# Designing a minibinder for a WapI family immunity protein

The target is a WapI family immunity protein from Bacillaceae, possibly a single domain of it.

Target sequence: MFEGRLINFFLQELRSFSALHKKEVIIEPTEPYFKLTFSLDSMKNVGIGGFVQYPVGWGSELQFEFKTDLTYVDQFIKGLKKILTRFPQKI

Starting design: MERFIELLREDPDRAFREAREAIESENPAVGLNLVILLLVAMNDPDISEEDVDEVYEEIREELS

Modelled complex:
């Protein structure tokens, strides 16, 4: 089940990460059909990894992992804000 | 984008392969936002493929 406030929580965590208040953000719903991790190393390189499953519990799985920088994170946050504005989370 | 949601239902391995390529090849965060949009659409039947496509294009324009 996709939790109604998960994206809002994700946005709050990413803002702290981008502000260098956190070195790691992990977003995973109660049922682990996807996971996203953001990590920051001592040189401010950003590692992003995750997976998505469909159908839930079995089926196809997307896995990805790559390195980037905080500019990417800031741009991703802009996109998340648009998603939340268009599809506001209930509850 | 409408094509991605239909493809996910018909051929999830291919849909995920295309989403992964978008994550790795496009303007910084557009591909990862696509993954989030797909997750949102998969879990809310009131969200249409057209709604997703509109938002995705808005993100592409803003971030490009």
């Amino acid at each position: 089940m996709f939790e109604g406030r998960l994206i809002n929580f994700f946005l709050q965590e990413l803002r702290s990460f981008s502000a260098l208040h956190k070195k790691e953000v992990i977003i995973e719903p109660t049922e682990p059909y996807f996971k996203l991790t953001f990590s920051l190393d001592s040189m401010k390189n950003v590692g992003i990894g995750g997976f998505v499953q469909y159908p839930v519990g079995w089926g196809s799985e997307l896995q990805f992992e790559f390195k980037t920088d905080l500019t990417y994170v800031d741009q991703f946050i802009k996109g998340l804000k648009k998603i939340l504005t268009r599809f506001p989370q209930k509850i | 984008m409408e094509r991605f949601i239909e493809l996910l239902r018909e051929d999830p391995d291919r849909a995920f392969r295309e989403a992964r390529e978008a994550i790795e090849s496009e303007n910084p965060a557009v591909g990862l936002n696509l993954v989030i949009l797909l997750l949102v659409a998969m879990n809310d039947p009131d969200i249409s493929e057209e709604d997703v496509d509109e938002v995705y294009e808005e993100i592409r324009e803003e971030l490009s």

Every structure and every binding outcome described here is computed, not measured.

## The end of helix 3

Trial 1. What does V40L/M42I do to the binder's third helix?

Prediction: Affinity is about the same, so the starting design stays. Leu40 keeps valine's contact with target Phe87 and trades target Phe2 for Glu3 and Ile7. Ile42 rests on target Tyr54, as methionine does.

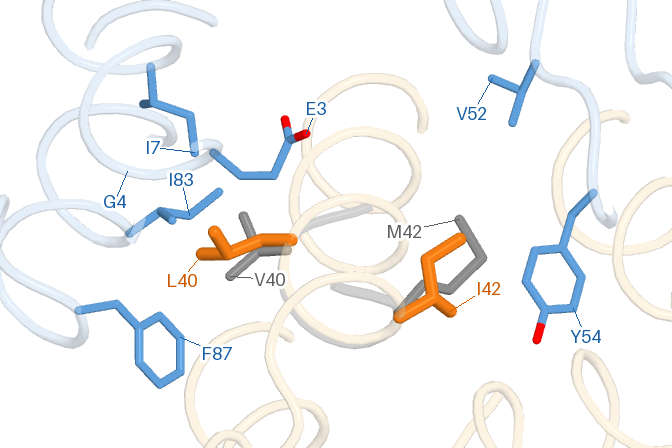
V40L/M42I near target Ile7, Tyr54 and Phe87, with old side chains in gray, new ones in orange and target residues in blue. Throughout, dashed lines are the polar contacts of just the one model drawn; the text follows the consensus of the predictions, so the two can differ.

Trial 2. How does N43T/E54A, spanning helices 3 and 4, compare?

Prediction: Predicted affinity holds level, and neither swap is kept. Asn43 touches only target Phe2, while Thr43 also meets target Met1 and Tyr33 and hydrogen-bonds to the Phe2 backbone. Position 54 only grazes target Arg86, whether glutamate or alanine.

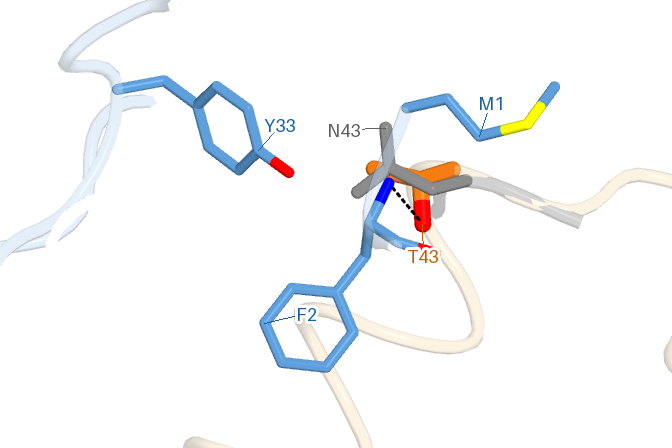
N43T beside target Met1, Phe2 and Tyr33.

## The edges of the interface

Trial 3. What follows from R3G, near the binder's N-terminus?

Prediction: Predicted affinity increases, and this becomes the best design so far. Neither arginine nor glycine makes lasting contact with the target, so the contacts do not explain the gain.

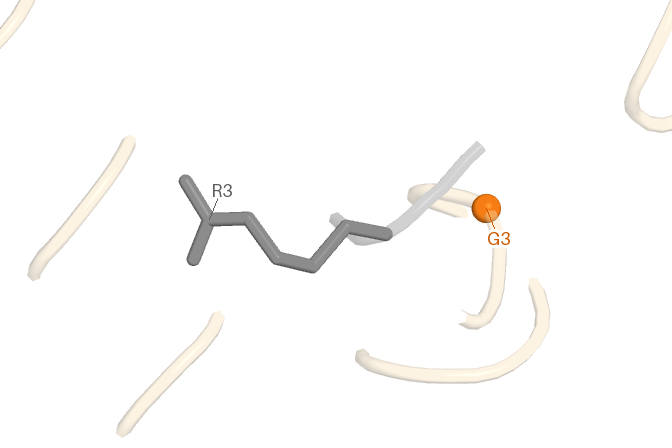
R3G, with no target residue close enough to draw.

Trial 4. And L38I, which moves a side-chain branch in helix 3?

Prediction: The swap is predicted to stabilize the complex and is carried forward. Neither side chain steadily touches the target. Elsewhere, binder Asn27 gains contact with target Tyr72 and a hydrogen bond to Gln75, and binder Leu32 reaches target Phe66. The effect may be indirect, through how the helix sits.

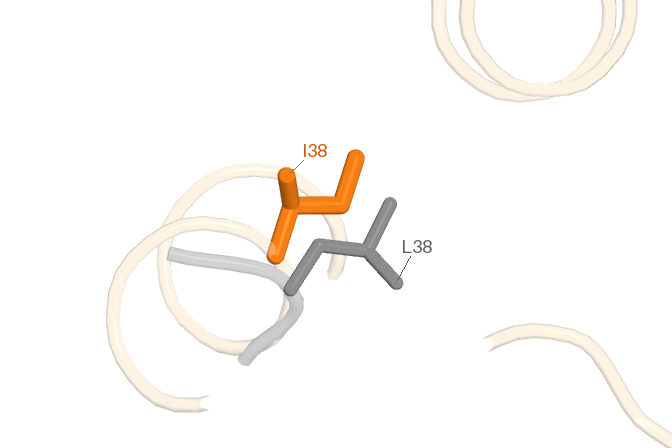
L38I, with no target residue in drawing range.

Trial 5. What happens when E54I removes a charge from helix 4?

Prediction: Predicted affinity is lower, so glutamate stays. In the best design so far, Glu54 forms a salt bridge with target Arg86, which isoleucine cannot do. Binder Glu58 also loses its bridges to target Lys82 and Arg86. Lost charge pairing is a plausible cause, though alanine is tolerated in trial 2, where there is no bridge at 54 to lose.

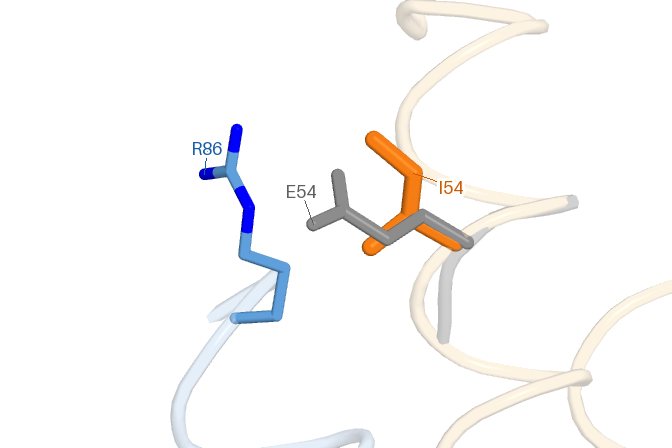
E54I next to target Arg86.

## The hydrophobic face and its borders

Trial 6. How does helix 3 respond to M42L?

Prediction: Predicted affinity decreases, and the swap is dropped. Flexible Met42 now spans target Tyr33, Val52 and Tyr54, whereas leucine reaches only Tyr54. The two are similar in size, so shape probably matters here.

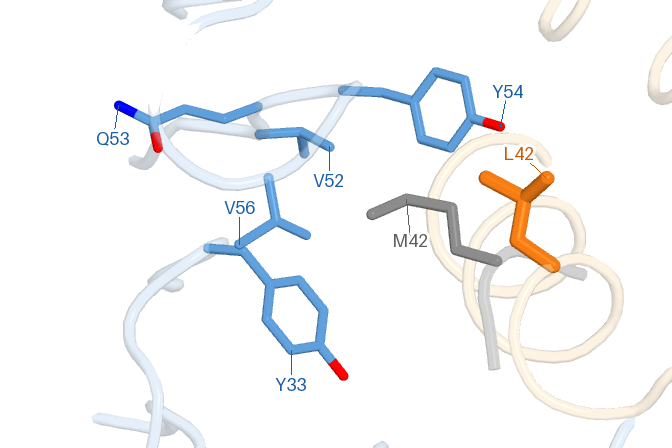
M42L among target Tyr33, Val52 and Tyr54.

Trial 7. What comes of I23M/V52A, in binder helices 2 and 4?

Prediction: The pair is predicted to destabilize the complex greatly and is discarded. Ile23 lies against target Phe64 and Phe66, but methionine holds only Phe64. Shortening binder Val52 to alanine gives up target Phe87. The binder also shifts its position, and the blame cannot be divided between the swaps.

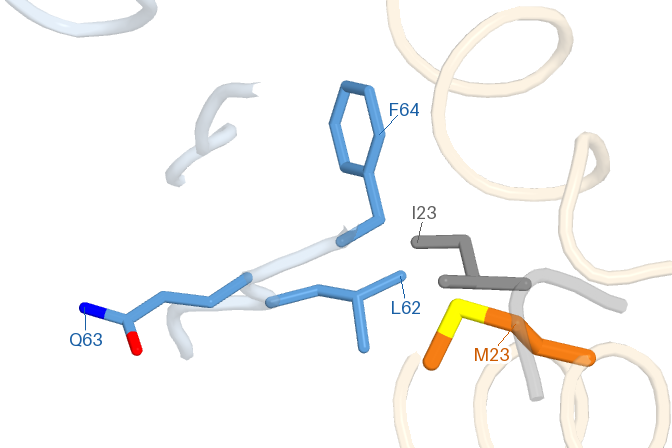
I23M near target Leu62, Gln63 and Phe64, with the old binder laid onto the new pose.

Trial 8. Where does L32M, early in helix 3, leave the design?

Prediction: Predicted affinity is essentially unchanged, and leucine remains. Both side chains nestle against target Ile48, Phe64, Phe66 and Phe76. This oily pocket seems to accept either medium-sized hydrophobic residue.

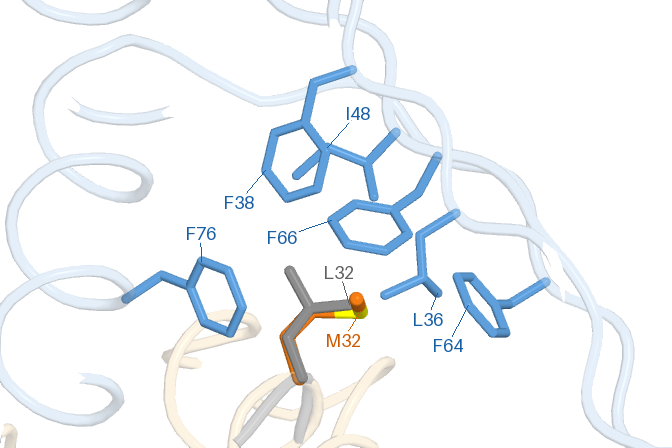
L32M amid target Ile48, Phe64, Phe66 and Phe76.

Trial 9. What about an aromatic ring in helix 2, with I23Y?

Prediction: Predicted affinity is far lower, so isoleucine stays. Tyrosine keeps target Phe66 but loses Phe64. Both replacements tried at 23 touch only one of these rings, which suggests that compact, branched isoleucine is well shaped to bridge them.

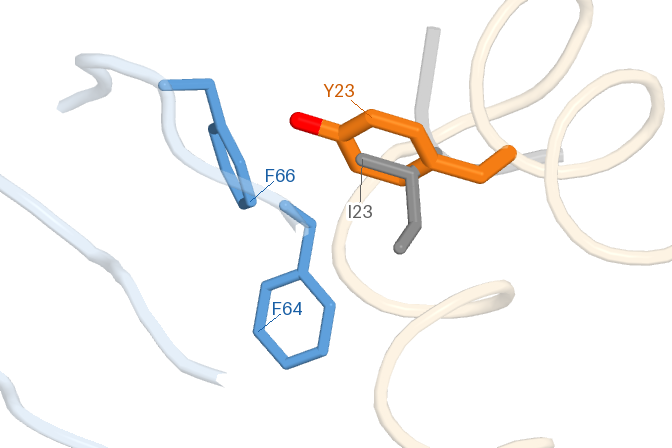
I23Y beside target Phe64 and Phe66.

Trial 10. How does P28L/D51E, in helices 3 and 4, fare?

Prediction: Predicted affinity decreases, and both swaps are left behind. Leu28 adds target Thr68 to proline's partners, Phe66 and Tyr72. Glu51 keeps aspartate's contact with target Phe87 and gains a salt bridge to Arg86. Losses elsewhere, including binder Met42 against target Tyr33 and binder Glu58 with target Lys82, may outweigh these gains.

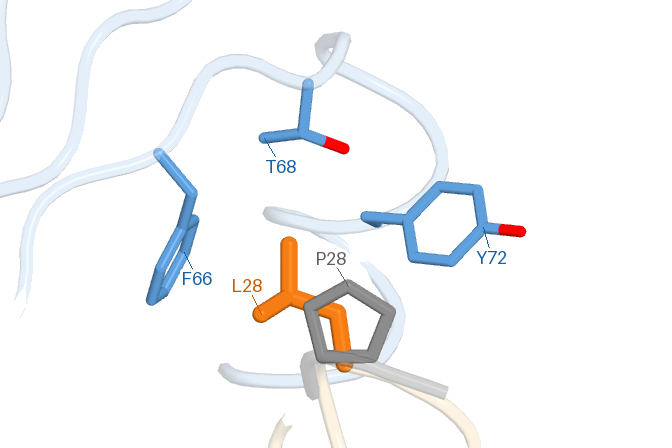
P28L near target Phe66, Thr68 and Tyr72.

Trial 11. What do two isoleucines, L39I/M42I, do in helix 3?

Prediction: Predicted affinity is higher, making this the best design so far. Ile39 keeps target Phe34 and Val52 but lets go of Phe2. Ile42 gives up target Val52 yet holds Tyr54 and, unlike Leu42, Tyr33. Binder Leu32 and Val35 gain target Phe38 and Phe64, respectively, perhaps reflecting a better-seated helix. Neither swap is tested alone, so the credit belongs to the pair.

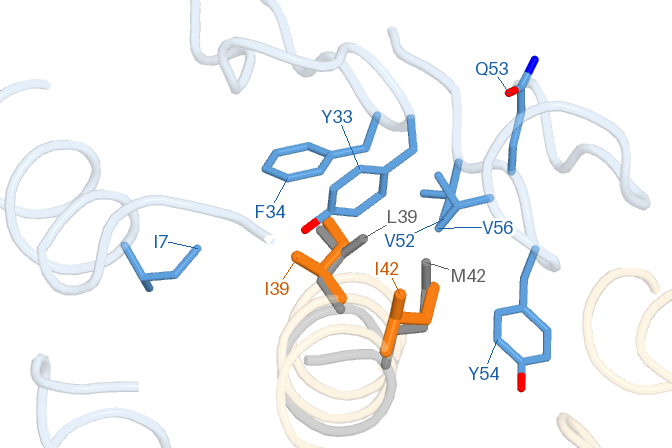
L39I/M42I against target Tyr33, Phe34, Val52 and Tyr54.

## The two ends of helix 3 and the helix between

Trial 12. What is the effect of I47R, in the loop after helix 3?

Prediction: It is predicted to destabilize the complex and is not kept. Arginine still touches target Phe87, as isoleucine does, but binder Asp51 and Glu54 both lose salt bridges to target Arg86. The added positive charge may compete for these acidic side chains.

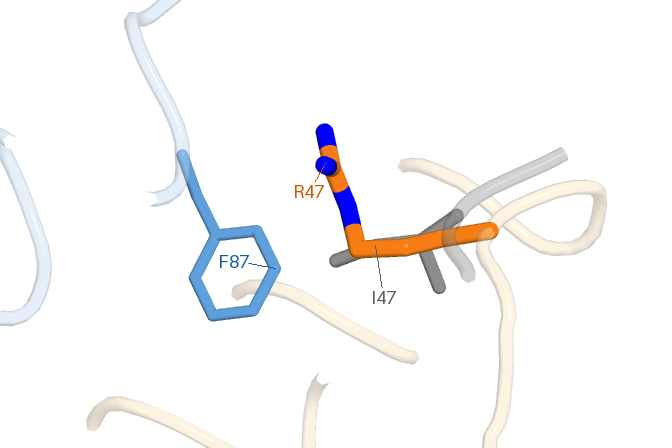
I47R next to target Phe87.

Trial 13. And two aromatic swaps, L8Y/P28F, in helices 1 and 3?

Prediction: Predicted affinity is lower, so neither is adopted. Leu8 sits against target Tyr54, which Tyr8 merely brushes. Phe28 adds target Phe66 and Thr68 and still touches Tyr72, but the backbone hydrogen bond from position 28 to Tyr72 disappears. Either swap could be responsible.

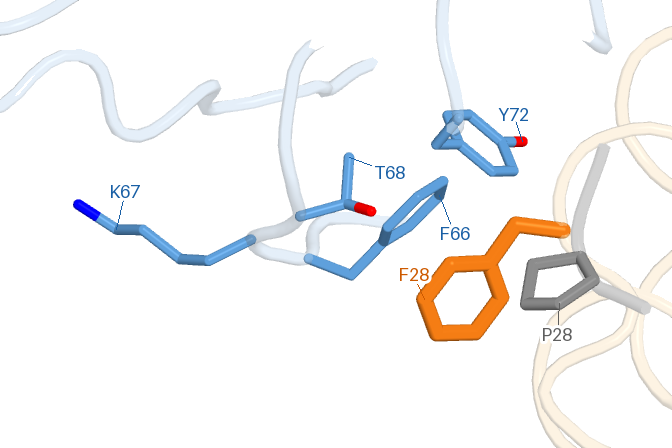
P28F near target Phe66, Thr68 and Tyr72.

Trial 14. What does V40L/N43E do late in helix 3?

Prediction: Predicted affinity increases, and the pair joins the best design so far. Leu40 retains target Phe87 but loses Ile91. Glu43 gives up asparagine's contacts with target Phe2, keeps the hydrogen bond to target Tyr33 and now also lies against that residue. A carboxylate is a good acceptor for a tyrosine hydroxyl, which may help. Binder Asn27 also picks up target Tyr72 and Gln75, and neither swap can be credited separately.

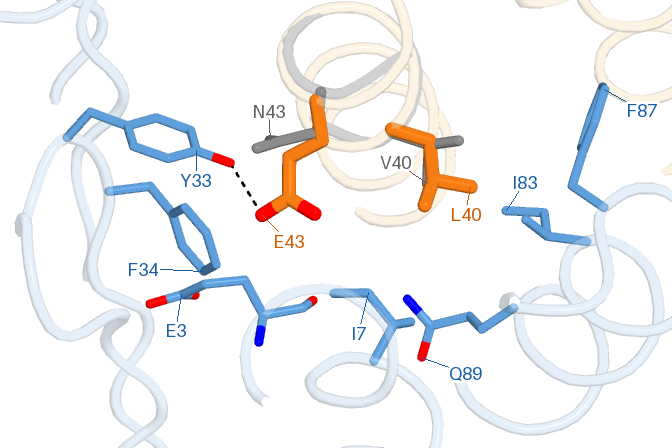
V40L/N43E near target Tyr33, Phe34, Ile83 and Phe87.

Trial 15. How does P28L/V35I, both in helix 3, turn out?

Prediction: Predicted affinity decreases, and the design stays as it is. Leu28 again adds target Thr68, and Ile35 settles on target Phe64, which valine hardly reaches. However, binder Ile23 and Leu32 both lose Phe64, so the larger residue at 35 may be crowding them out.

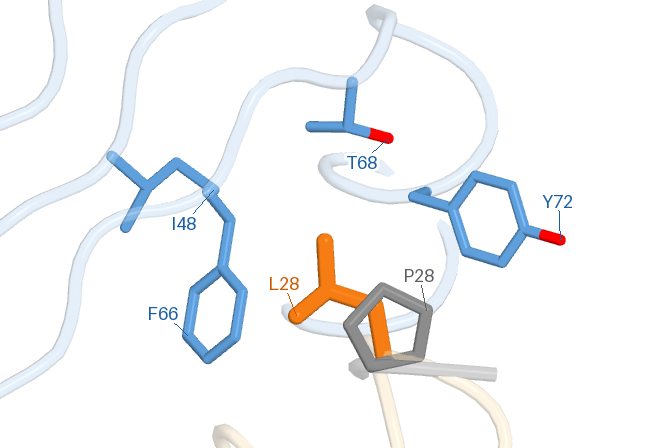
P28L with target Ile48, Phe66, Thr68 and Tyr72.

Trial 16. What happens with L37Y, in the middle of helix 3?

Prediction: The swap is predicted to destabilize the complex severely and is dropped. Leucine covers target Ile83 and Phe87, but tyrosine keeps only Ile83. Binder Asn33 also loses a hydrogen bond to the backbone of target Phe76. A rigid ring with a polar tip probably fits this hydrophobic patch poorly.

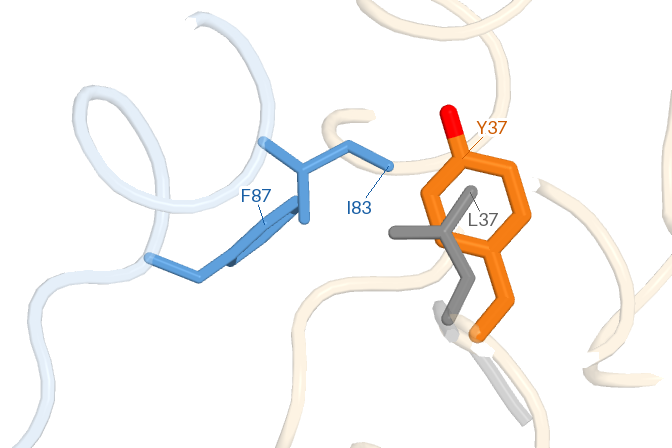
L37Y beside target Ile83 and Phe87.

Trial 17. What results from P28L/I47L, on either side of the helix 3 core?

Prediction: Predicted affinity is lower, and neither swap is retained. Leu47 touches target Phe87 just as isoleucine does. Leu28 adds target Thr68, while neighboring Asn27 loses target Tyr72 and Gln75. Every trial replacing Pro28 fares worse, suggesting that rigid proline helps shape the start of the helix, although it is never swapped alone.

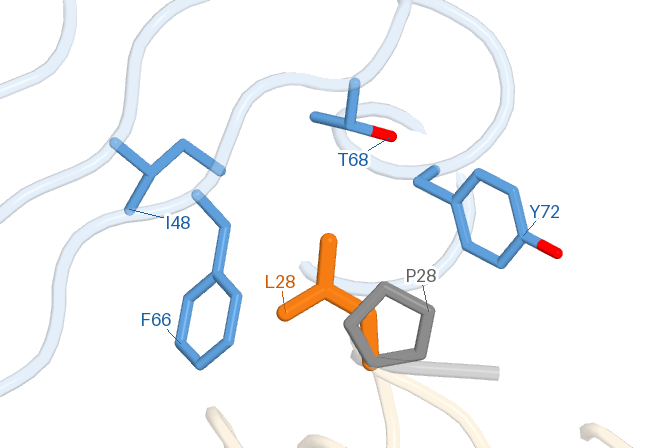
P28L among target Ile48, Phe66, Thr68 and Tyr72.

## The whole interface

The best design overall comes from trial 14 and carries R3G/L38I/L39I/V40L/M42I/N43E. Its predicted affinity is far higher than that of the starting design, and its interface is modelled with confidence.

Final design: MEGFIELLREDPDRAFREAREAIESENPAVGLNLVILIILAIEDPDISEEDVDEVYEEIREELS

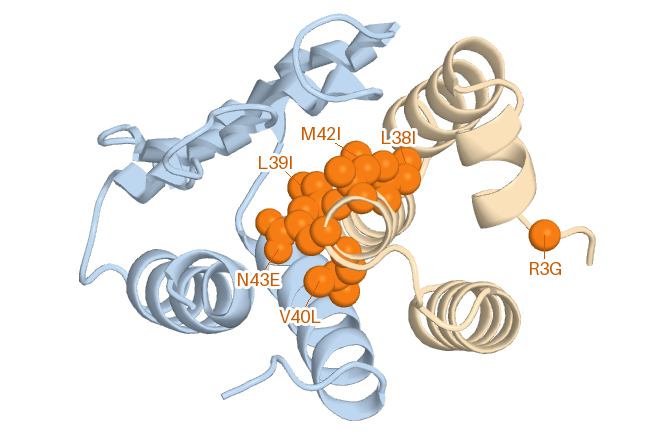
The final complex, with the target in pale blue, the binder in pale orange and side chains that differ from the start as orange spheres.

The predictions favor a binder that covers the target's aromatic surface with medium-sized hydrophobic side chains. Ile23 bridges target Phe64 and Phe66, and leucine or methionine at 32 fills the adjoining pocket. Leu37, Leu40, Ile47 and Val52 gather around target Phe87, while Ile39 and Ile42 cover target Phe34, Val52, Tyr33 and Tyr54. Binder Phe16 and Ile36 also make broad contacts, but are never varied.

At the rim, the predictions favor acidic residues: Asp51, Glu54 and Glu58 facing target Arg86, and Glu43 at target Tyr33. They also favor keeping Pro28 against target Tyr72, along with Gly3 and Ile38 away from the contact surface.

They argue against tyrosine at binder positions 23 or 37, leucine at 42, arginine at 47 and isoleucine at 54. Throughout, a new contact is best judged together with what its neighbors lose.